Mutations at the interface of a nanobody with MraZ

The nanobody covers a mixed surface of strands, helices and loops on the transcriptional regulator MraZ from Actinomycetota. In the starting model, CDR3 lies across aromatic and aliphatic side chains bordered by charged ones, CDR2 meets a loop and nearby helices, and the framework touches one helix. All structures and outcomes here are computed rather than measured, with effects on binding inferred by scoring predicted complexes.

Target sequence: MVIAGGRWCPLPSRVETGYQDGDHVFVGVHERQLDPKGRLALPAAFRPRLEPRCYLAFGQDMCVDVLSAEAFEAEAAEVLAKVRRGEMDRNQMRALASNMVEVSIDAQGRINIEEQLRAYAGLSLNSKVVVSGAFDRVEIWEPLRFGRINTKGTVQIAGADA

Starting nanobody: QVQLQESGGGLVQAGGSLRLSCAASGSIFSRNAYGWYRQAPGKEREFVAAISSDGGTSYRDSVKGRFTISRDNAKNTVYLQMNSLKPEDTAVYYCAALPFGGRFRAIYWGQGTQVTVSS

Co-folded model of the target and the binder:
């Protein structure tokens, strides 16, 4: 019989410390540095769900999106279903597919961000970047831009400017 | 669905200027980021400039200081002012939009406008 009040074991277990198994969500904000070759070490917390490869894209509000292979495959399946139902033609499908870049994660946990994605997102070589979990994806931001966009989102949630 | 219409292309001598316009419709203009890309014959399409919903800008290194992207939310229009044009700027220029929402974010393209810079 458990003690009245339902006290659980004093030592936390992996199950009881808040790690979500099976949800594959990304949370947390990390600072990293883009190296001289355009490589970025992914935060350790994000790497298991992104290894061995992930997908980069032009992100909303001029960031770089990072999708896991699982998330990419789920989105691709939905696009294919729309094509089969006649809700999207194959040219639209090709346009969506062409905006995604597959990248490998190297032995040091780094991904390469190609020049066009860096220019789009305002990421300079040898500079700090923000790597942020956004639930279904990881986002890579220029730090000042992240601050502006994050502040805008906080105001919208609060509804203070209605 | 976003619809984009470019204008303002043409033939210009090296050192000259052109201003491209991109009229956007079919979505709330103020929410989207917009960009300009270009494609020269035999080359892949390449990023030129982008402007975020809050007005922040990014540029390809080879055009910094020569090109300026801007937006006019009242006219639902994005502009690319191109100064000090060089023959290597010759390309078809495409306006691009990133819509809100979804995991996949398609880049929506205009039809393109030709810019030719003669030496």
């Amino acid at each position: 019989m458990v003690i009245a009040g339902g006290r659980w074991c004093p030592l936390p277990s992996r199950v009881e410390t808040g790690y979500q198994d099976g949800d594959h969500v990304f949370v947390g904000v990390h600072e990293r540095q883009l190296d001289p070759k355009g490589r970025l070490a992914l935060p350790a917390a994000f790497r298991p769900r992104l290894e061995p490869r992930c997908y980069l894209a032009f992100g909303q509000d001029m960031c770089v999106d990072v999708l896991s292979a699982e998330a990419f495959e789920a989105e691709a399946a939905e696009v294919l279903a729309k094509v089969r139902r006649g809700e999207m033609d194959r040219n639209q499908m090709r346009a969506l597919a062409s905006n995604m870049v597959e990248v490998s994660i190297d032995a040091q946990g780094r991904i390469n961000i190609e020049e066009q994605l860096r220019a789009y997102a305002g990421l300079s070589l040898n500079s700090k970047v923000v790597v942020s979990g956004a639930f279904d994806r990881v986002e890579i931001w220029e730090p000042l831009r992240f601050g502006r966009i994050n502040t805008k989102g906080t105001v919208q949630i609060a509804g203070a400017d209605a | 669905q976003v619809q984009l219409q470019e204008s303002g292309g043409g033939l210009v001598q090296a050192g000259g200027s052109l201003r491209l316009s991109c009229a956007a419709s079919g979505s709330i203009f103020s929410r989207n980021a917009y960009g300009w890309y270009r494609q020269a014959p035999g080359k892949e399409r390449e990023f030129v400039a982008a402007i975020s919903s809050d007005g922040g800008t990014s540029y390809r290194d080879s055009v910094k200081g020569r090109f300026t992207i801007s937006r006019d939310n009242a006219k639902n229009t994005v502009y690319l002012q191109m100064n000090s044009l060089k023959p290597e700027d010759t390309a078809v220029y495409y306006c691009a939009a990133l819509p809100f929402g979804g995991r996949f974010r398609a880049i929506y393209w205009g039809q393109g406008t030709q810019v030719t810079v003669s030496s």

Residues are numbered sequentially along each chain, without an antibody numbering scheme. Each step modifies the working design, the best one up to that point, and is compared with it.

The first step mutates serine 52 to tryptophan in CDR2, and predicted binding is greatly reduced. The serine rests against target Met62, whereas the mutant cannot be placed on the target with confidence. The indole ring is probably too large for this space, and Ser52 stays.

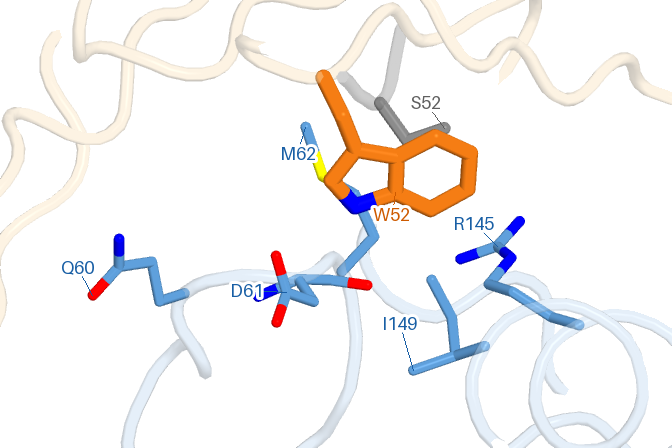
Serine 52 to tryptophan near target Asp61, Met62 and Arg145, with the old side chain gray, the new one orange and target residues blue. The close-ups each come from a single predicted structure, whose polar contacts are dashed; the discussion ignores those that don't recur across predictions.

Leucine 98 to asparagine and arginine 105 to serine, both in CDR3, make the nanobody more likely to bind, by the model. Position 98 moves from target Phe58 and Tyr120 to Gln60. Arg105 pairs with target Asp65 but also lies near the positive Arg137, while the serine hydrogen bonds to target Glu75. Relief of repulsion or crowding may outweigh the lost salt bridge, although neither mutation is tested alone. Both enter the working design.

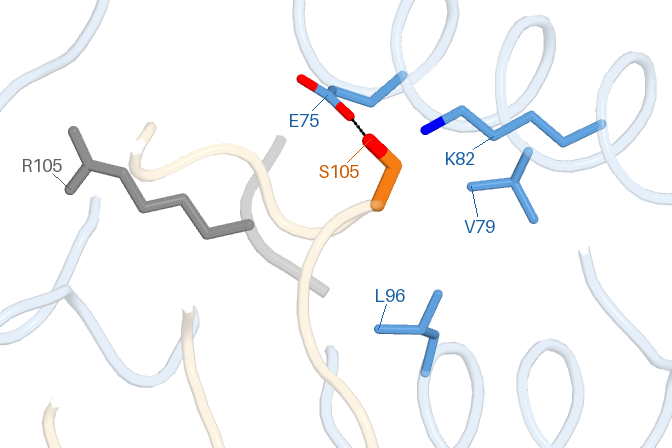
Arginine 105 to serine near target Glu75 and Val79, with the old binder laid onto the new pose.

Serine 58 to tyrosine in CDR2 is far inferior by the score. The serine hydrogen bonds to target Arg145 and the backbone of Tyr120. The ring replaces these bonds with packing against target Met62, Arg145 and Arg148, and the nanobody shifts, separating its Ala50 from target Tyr120. The added bulk seems to unseat neighboring contacts, and the mutation is dropped.

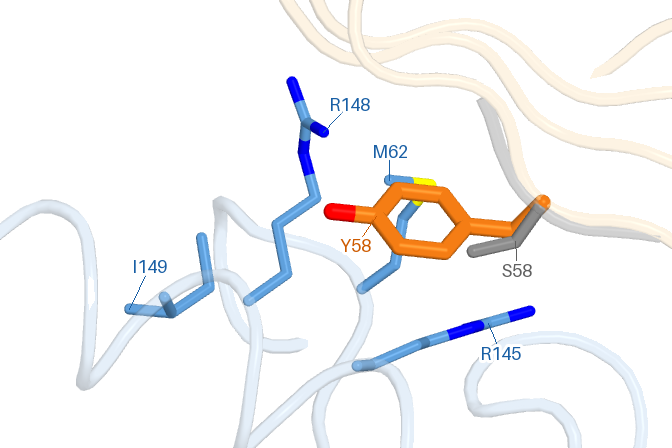
Serine 58 to tyrosine near target Met62, Arg145 and Arg148, with the old binder laid onto the new pose.

Changing glycine 101 to leucine and isoleucine 107 to valine in CDR3 sharply reduces predicted binding. The glycine grazes target Gln60, and the leucine finds no lasting partner. Position 107 gives up packing on target Leu96 for a faint contact with Asn99. The pose also shifts, costing hydrogen bonds to target Gln60 and Gln116. Neither mutation is kept.

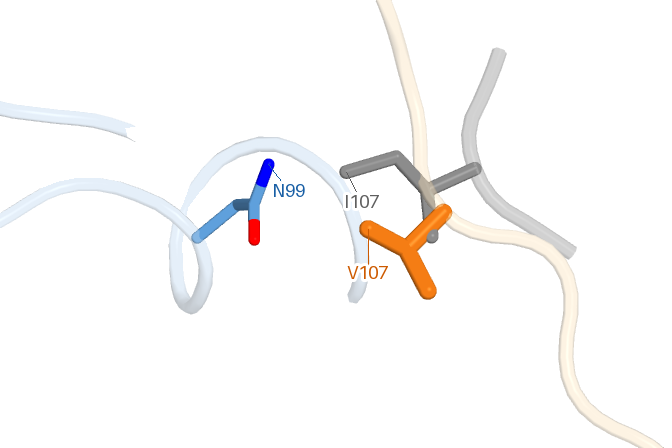
Isoleucine 107 to valine near target Asn99, with the old binder laid onto the new pose.

With alanine 50 to tyrosine in CDR2 and serine 105 to lysine in CDR3, the model finds the nanobody much less likely to bind. Ala50 fits against target Met62 and Tyr120, and Ser105 bonds to target Glu75. No reliable complex emerges with the larger residues, which suggests crowding at one site or both. The pair is discarded.

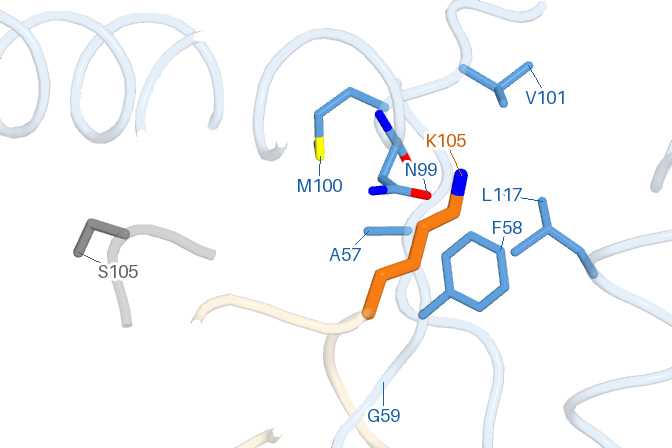
Serine 105 to lysine near target Phe58, Gly59 and Asn99, with the variant laid onto the earlier pose.

The next step combines aspartate 54 to tyrosine in CDR2 with phenylalanine 104 to tryptophan in CDR3, and predicted binding is strongly reduced. Tyr54 lies against target Asp61 and Ile149 but cannot make the aspartate's salt bridge to Arg148. Trp104 stays beside target Phe72 and adds a hydrogen bond to Glu75, while exchanging target Leu67 and Val79 for Ala76 and Leu96. Either the lost charge pair or the altered ring fit could be responsible, and both original residues remain.

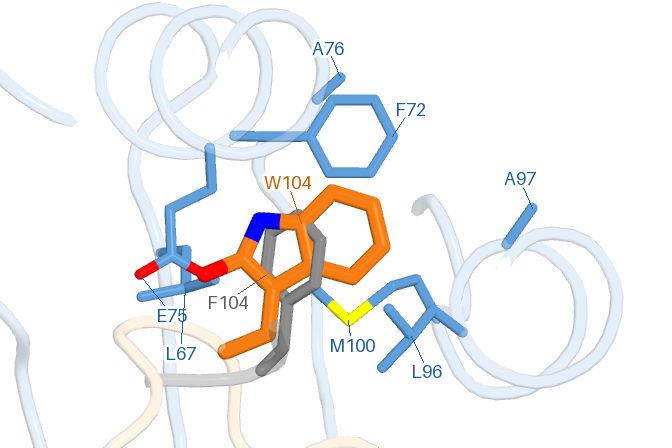
Phenylalanine 104 to tryptophan among target Leu67, Phe72, Glu75 and Leu96.

Alanine 50 to leucine in CDR2, together with asparagine 98 to glutamine in CDR3, gives a far inferior design by the score. Both mutations lengthen side chains that already reach the target, Ala50 at target Met62 and Tyr120 and Asn98 at target Gln60. The variant has no dependable pose, plausibly for lack of room, and is set aside.

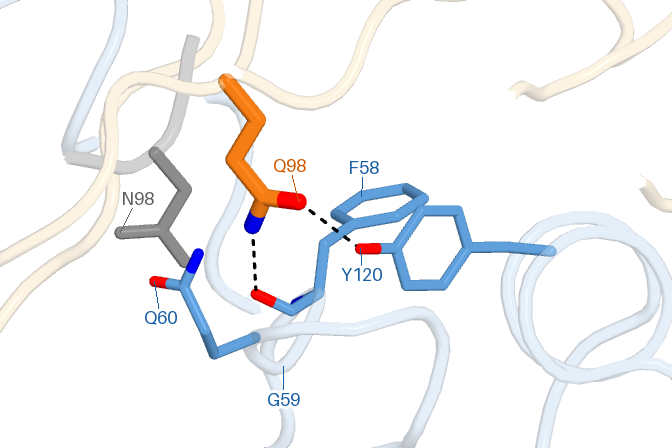
Asparagine 98 to glutamine near target Phe58, Gln60 and Tyr120.

Serine 53 to leucine and threonine 57 to valine, both in CDR2, greatly reduce predicted binding. Leu53 touches target Gln60 and Asp61 but loses the serine's hydrogen bonds to that aspartate. Position 57 only brushes target Met62 and Arg145 in either form, and the pose shifts. Placing hydrocarbon beside a carboxylate is a likely cost, and the working design keeps both hydroxyls.

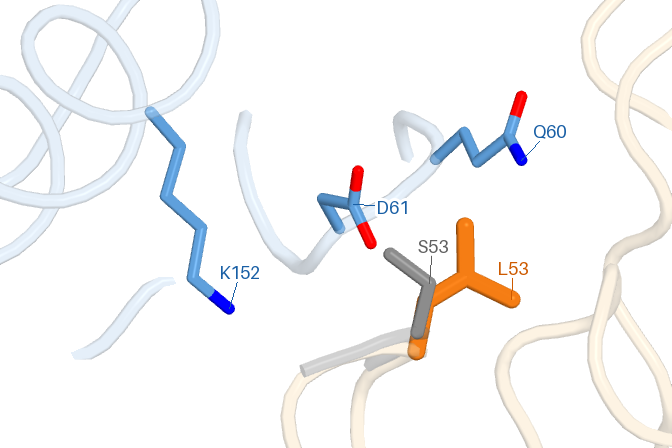
Serine 53 to leucine beside target Gln60, Asp61 and Lys152.

Mutating glycine 56 to arginine in CDR2 and phenylalanine 104 to arginine in CDR3 leaves the nanobody far less likely to bind, by the model. Gly56 lightly contacts target Met62 and Arg148, while Phe104 sits in a largely hydrophobic patch that includes target Leu67, Phe72, Val79 and Met100. The variant's placement is uncertain. Repulsion from target Arg148 and burial of a charge in that patch are both possible causes, and the pair is rejected.

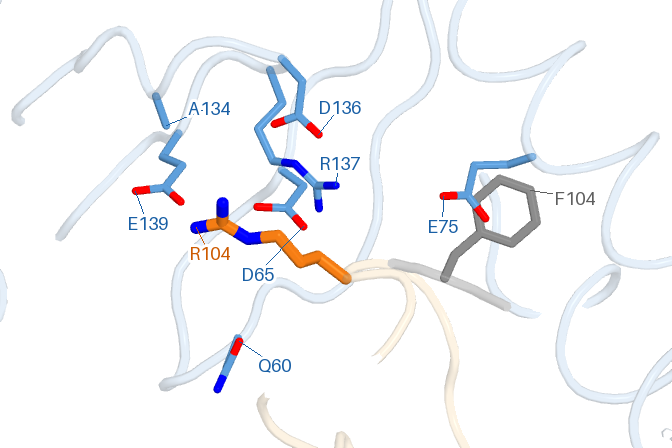
Phenylalanine 104 to arginine near target Asp65, Glu75 and Asp136, with the variant laid onto the earlier pose.

Serine 58 to leucine, alone in CDR2, reduces predicted binding by a large margin. Leucine has no hydroxyl to bond with target Arg145 or the Tyr120 backbone, and the model settles on no convincing complex. Taken with the tyrosine result, this suggests that the site needs a small polar residue. Ser58 is retained.

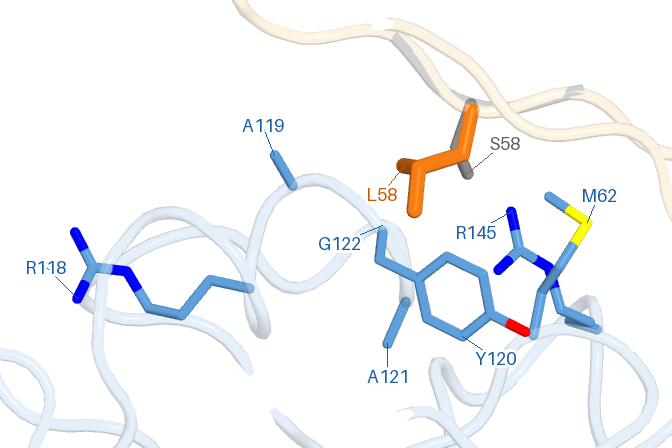
Serine 58 to leucine near target Ala119, Tyr120 and Arg145, with the variant laid onto the earlier pose.

Serine 53 to arginine in CDR2 with glycine 102 to tryptophan in CDR3 is markedly inferior by the score. Arg53 forms a salt bridge with target Asp61 in place of the serine's hydrogen bonds. Trp102 loses the glycine's backbone bond to target Gln60 and scarcely reaches Arg137, and binder Ser105 loses a bond to target Glu75. The new charge pair apparently cannot offset these losses, and neither mutation is adopted.

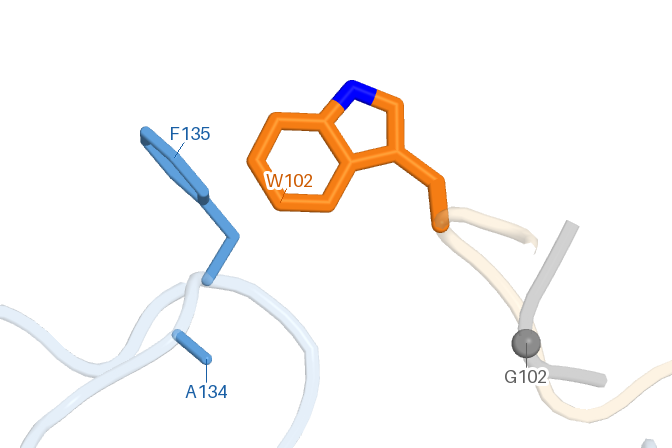
Glycine 102 to tryptophan near target Ala134 and Phe135, with the old binder laid onto the new pose.

After serine 58 to phenylalanine in CDR2 and phenylalanine 104 to leucine in CDR3, predicted binding is much reduced. The first mutation removes the hydroxyl that bonds to target Tyr120 and Arg145, and the second takes the aromatic ring away from target Leu67 and Phe72. No trustworthy pose is found. Earlier results suggest that bulk at position 58 could suffice, so this discarded pair says little about Leu104 itself.

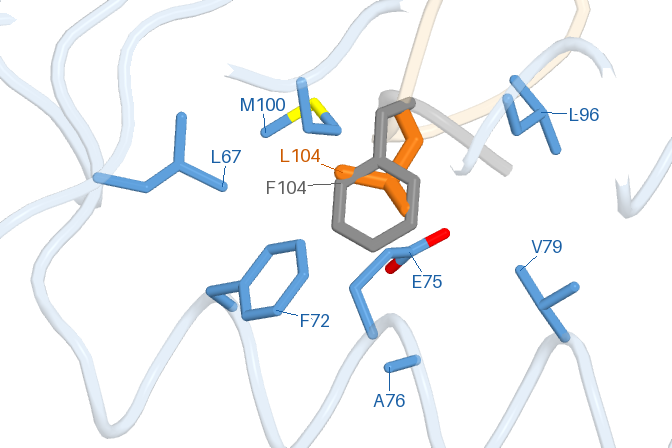
Phenylalanine 104 to leucine among target Leu67, Phe72, Val79 and Met100.

Isoleucine 107 to valine and tyrosine 108 to asparagine, at the end of CDR3, make binding less likely, by the model. The shorter valine loses target Leu96. Asn108 only skims target Gln92, replacing a tyrosine with no stable contact, and binder Arg103 loses its salt bridge to target Glu75. Both variants carrying Val107 lose the same packing, which hints that isoleucine's extra carbon matters. The working design stands.

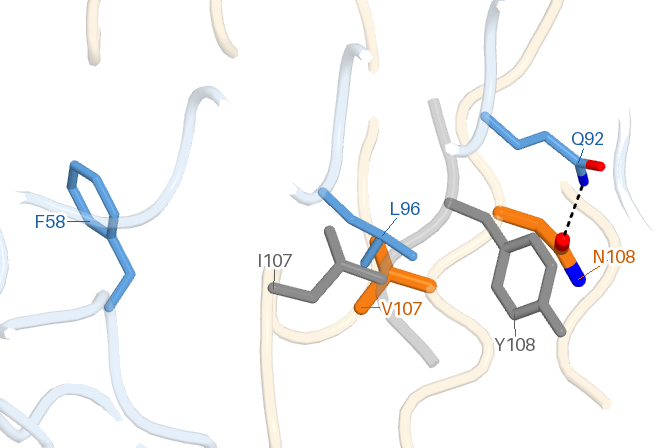
Isoleucine 107 to valine and tyrosine 108 to asparagine, with target Phe58, Gln92 and Leu96.

Phenylalanine 100 to lysine and glycine 101 to leucine in CDR3 improve predicted binding. Both old residues make only glancing contact with target Gln60. In a shifted pose, Lys100 lies along that glutamine, despite the like charge of target Arg137 nearby, and Leu101 reaches target Gln92 and Leu96. Binder Asn98 also gains a hydrogen bond to target Tyr120. Because Leu101 finds no partner when paired with Val107, its value probably depends on how the rest of the loop sits. Both mutations are carried forward.

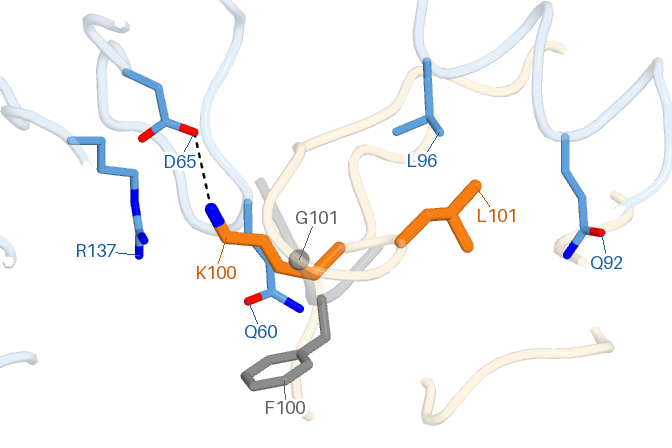
Phenylalanine 100 to lysine and glycine 101 to leucine near target Gln60, Gln92, Leu96 and Arg137, with the old binder laid onto the new pose.

Alanine 106 to valine in CDR3 is far inferior by the score. Alanine nestles against target Ala95 and Leu96, but valine keeps only Leu96, and the backbone hydrogen bond between binder Ile107 and target Ala95 disappears. The branched side chain probably holds the loop off this helix. Ala106 stays.

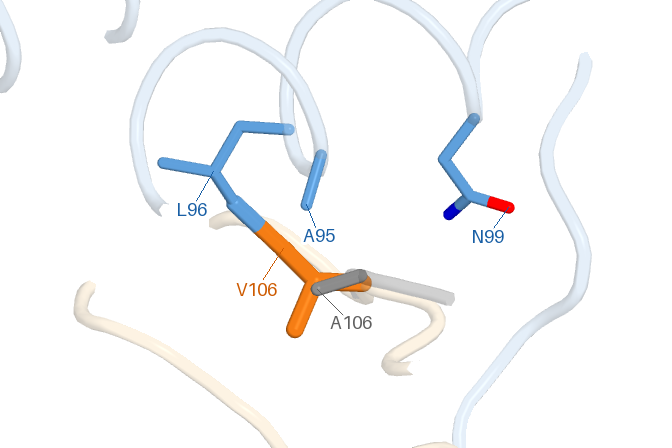
Alanine 106 to valine beside target Ala95, Leu96 and Asn99.

Serine 58 to tyrosine is tried again in the CDR2 of the current working design, and predicted binding is greatly reduced. The serine now touches the target only lightly. Tyrosine leans on target Arg145 and Arg148, but the nanobody moves, and its Phe47 and Ala50 both lose target Tyr120. Small size therefore seems to matter here even when the serine's own contacts are weak, and the mutation is again dropped.

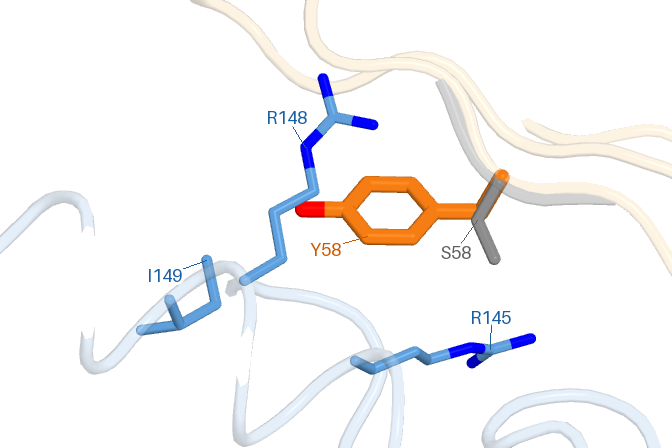
Serine 58 to tyrosine near target Arg145, Arg148 and Ile149, with the old binder laid onto the new pose.

Serine 105 to alanine in CDR3 yields a superior design by the score. In the current pose, the serine hydrogen bonds to target Asp65 and the Gln60 backbone. Alanine gives up those bonds while keeping the contact with target Gly59 and a backbone bond to Asn99, and binder Ala106 gains its own backbone bond to that asparagine. The hydroxyl's bonds may not repay the cost of removing it from water, or the loop may simply settle better. Ala105 joins the working design.

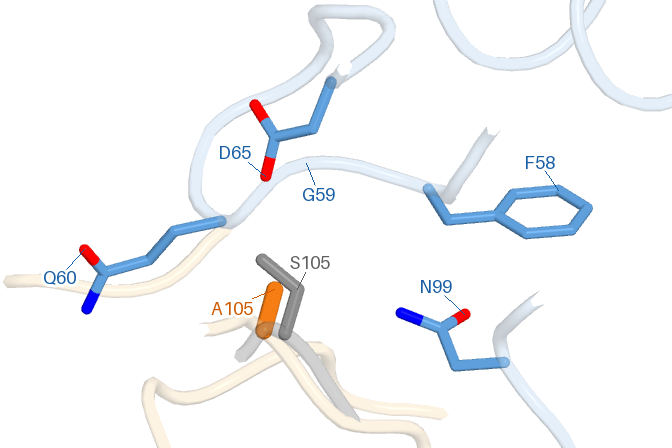
Serine 105 to alanine near target Gly59, Gln60, Asp65 and Asn99.

Leucine 101 to isoleucine and tyrosine 108 to glycine in CDR3 leave predicted binding essentially unchanged. Ile101 keeps target Gln92 and adds Met88, whereas Gly108 loses the tyrosine's contact with target Ala95. Binder Asn98 gains a hydrogen bond to target Asn99. The effects may cancel or may each be small, and the pair is not kept.

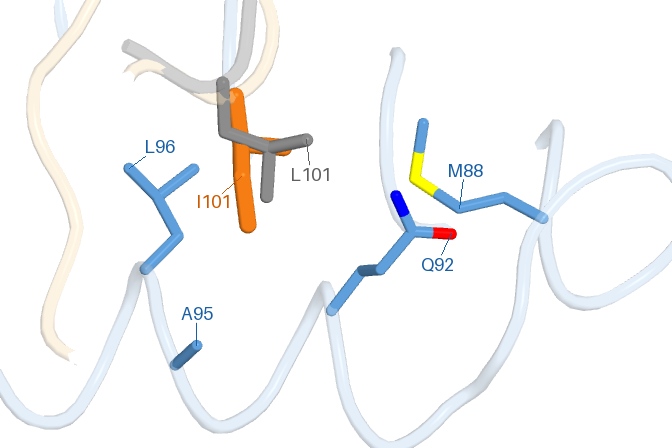
Leucine 101 to isoleucine near target Met88, Gln92, Ala95 and Leu96.

The best design overall carries leucine 98 to asparagine, phenylalanine 100 to lysine, glycine 101 to leucine and arginine 105 to alanine, the last by way of serine. By the model, it is far more likely to bind than the starting nanobody, and its interface is predicted with confidence.

Final nanobody: QVQLQESGGGLVQAGGSLRLSCAASGSIFSRNAYGWYRQAPGKEREFVAAISSDGGTSYRDSVKGRFTISRDNAKNTVYLQMNSLKPEDTAVYYCAANPKLGRFAAIYWGQGTQVTVSS

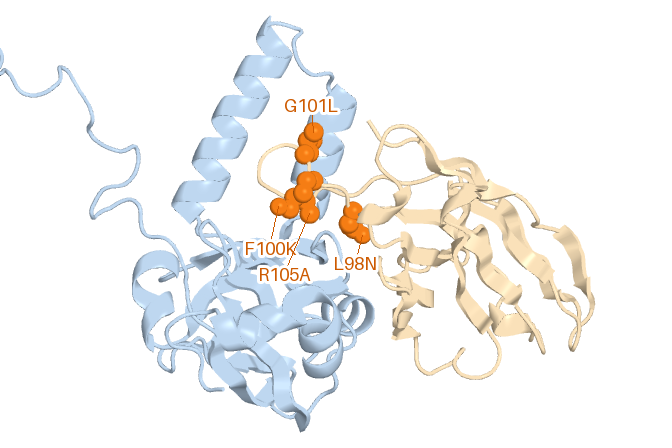
The final complex, with MraZ pale blue, the nanobody pale orange and side chains that differ from the start as orange spheres.

Against this target, the predictions favor a compact CDR2. Small residues at binder positions 50 and 52 fit against target Met62, Ser53 hydrogen bonds to target Asp61, acidic Asp54 pairs with target Arg148, and Ser58 bonds to the target backbone at Ala119. Framework aromatics support this arrangement, with Tyr37 on target Phe58 and Phe47 on target Ala119 and Tyr120, although neither is tested by mutation.

In CDR3, the predictions favor keeping Phe104 against target Leu67 and Phe72, with Arg103 paired to target Glu75. Alanines at 105 and 106, followed by Ile107, appear to let the loop's backbone bond to target Asn99 and Ala95. Polar Asn98 meets target Tyr120, and the long side chains of Lys100 and Leu101 reach target Gln60 and Gln92, though these three are supported only by paired mutations. The clearest things to avoid are added bulk at binder positions 52, 58 and 106. Less directly, the predictions also disfavor enlarging Ala50 or Gly102, shortening Ile107, and replacing Ser53, Asp54 or Phe104.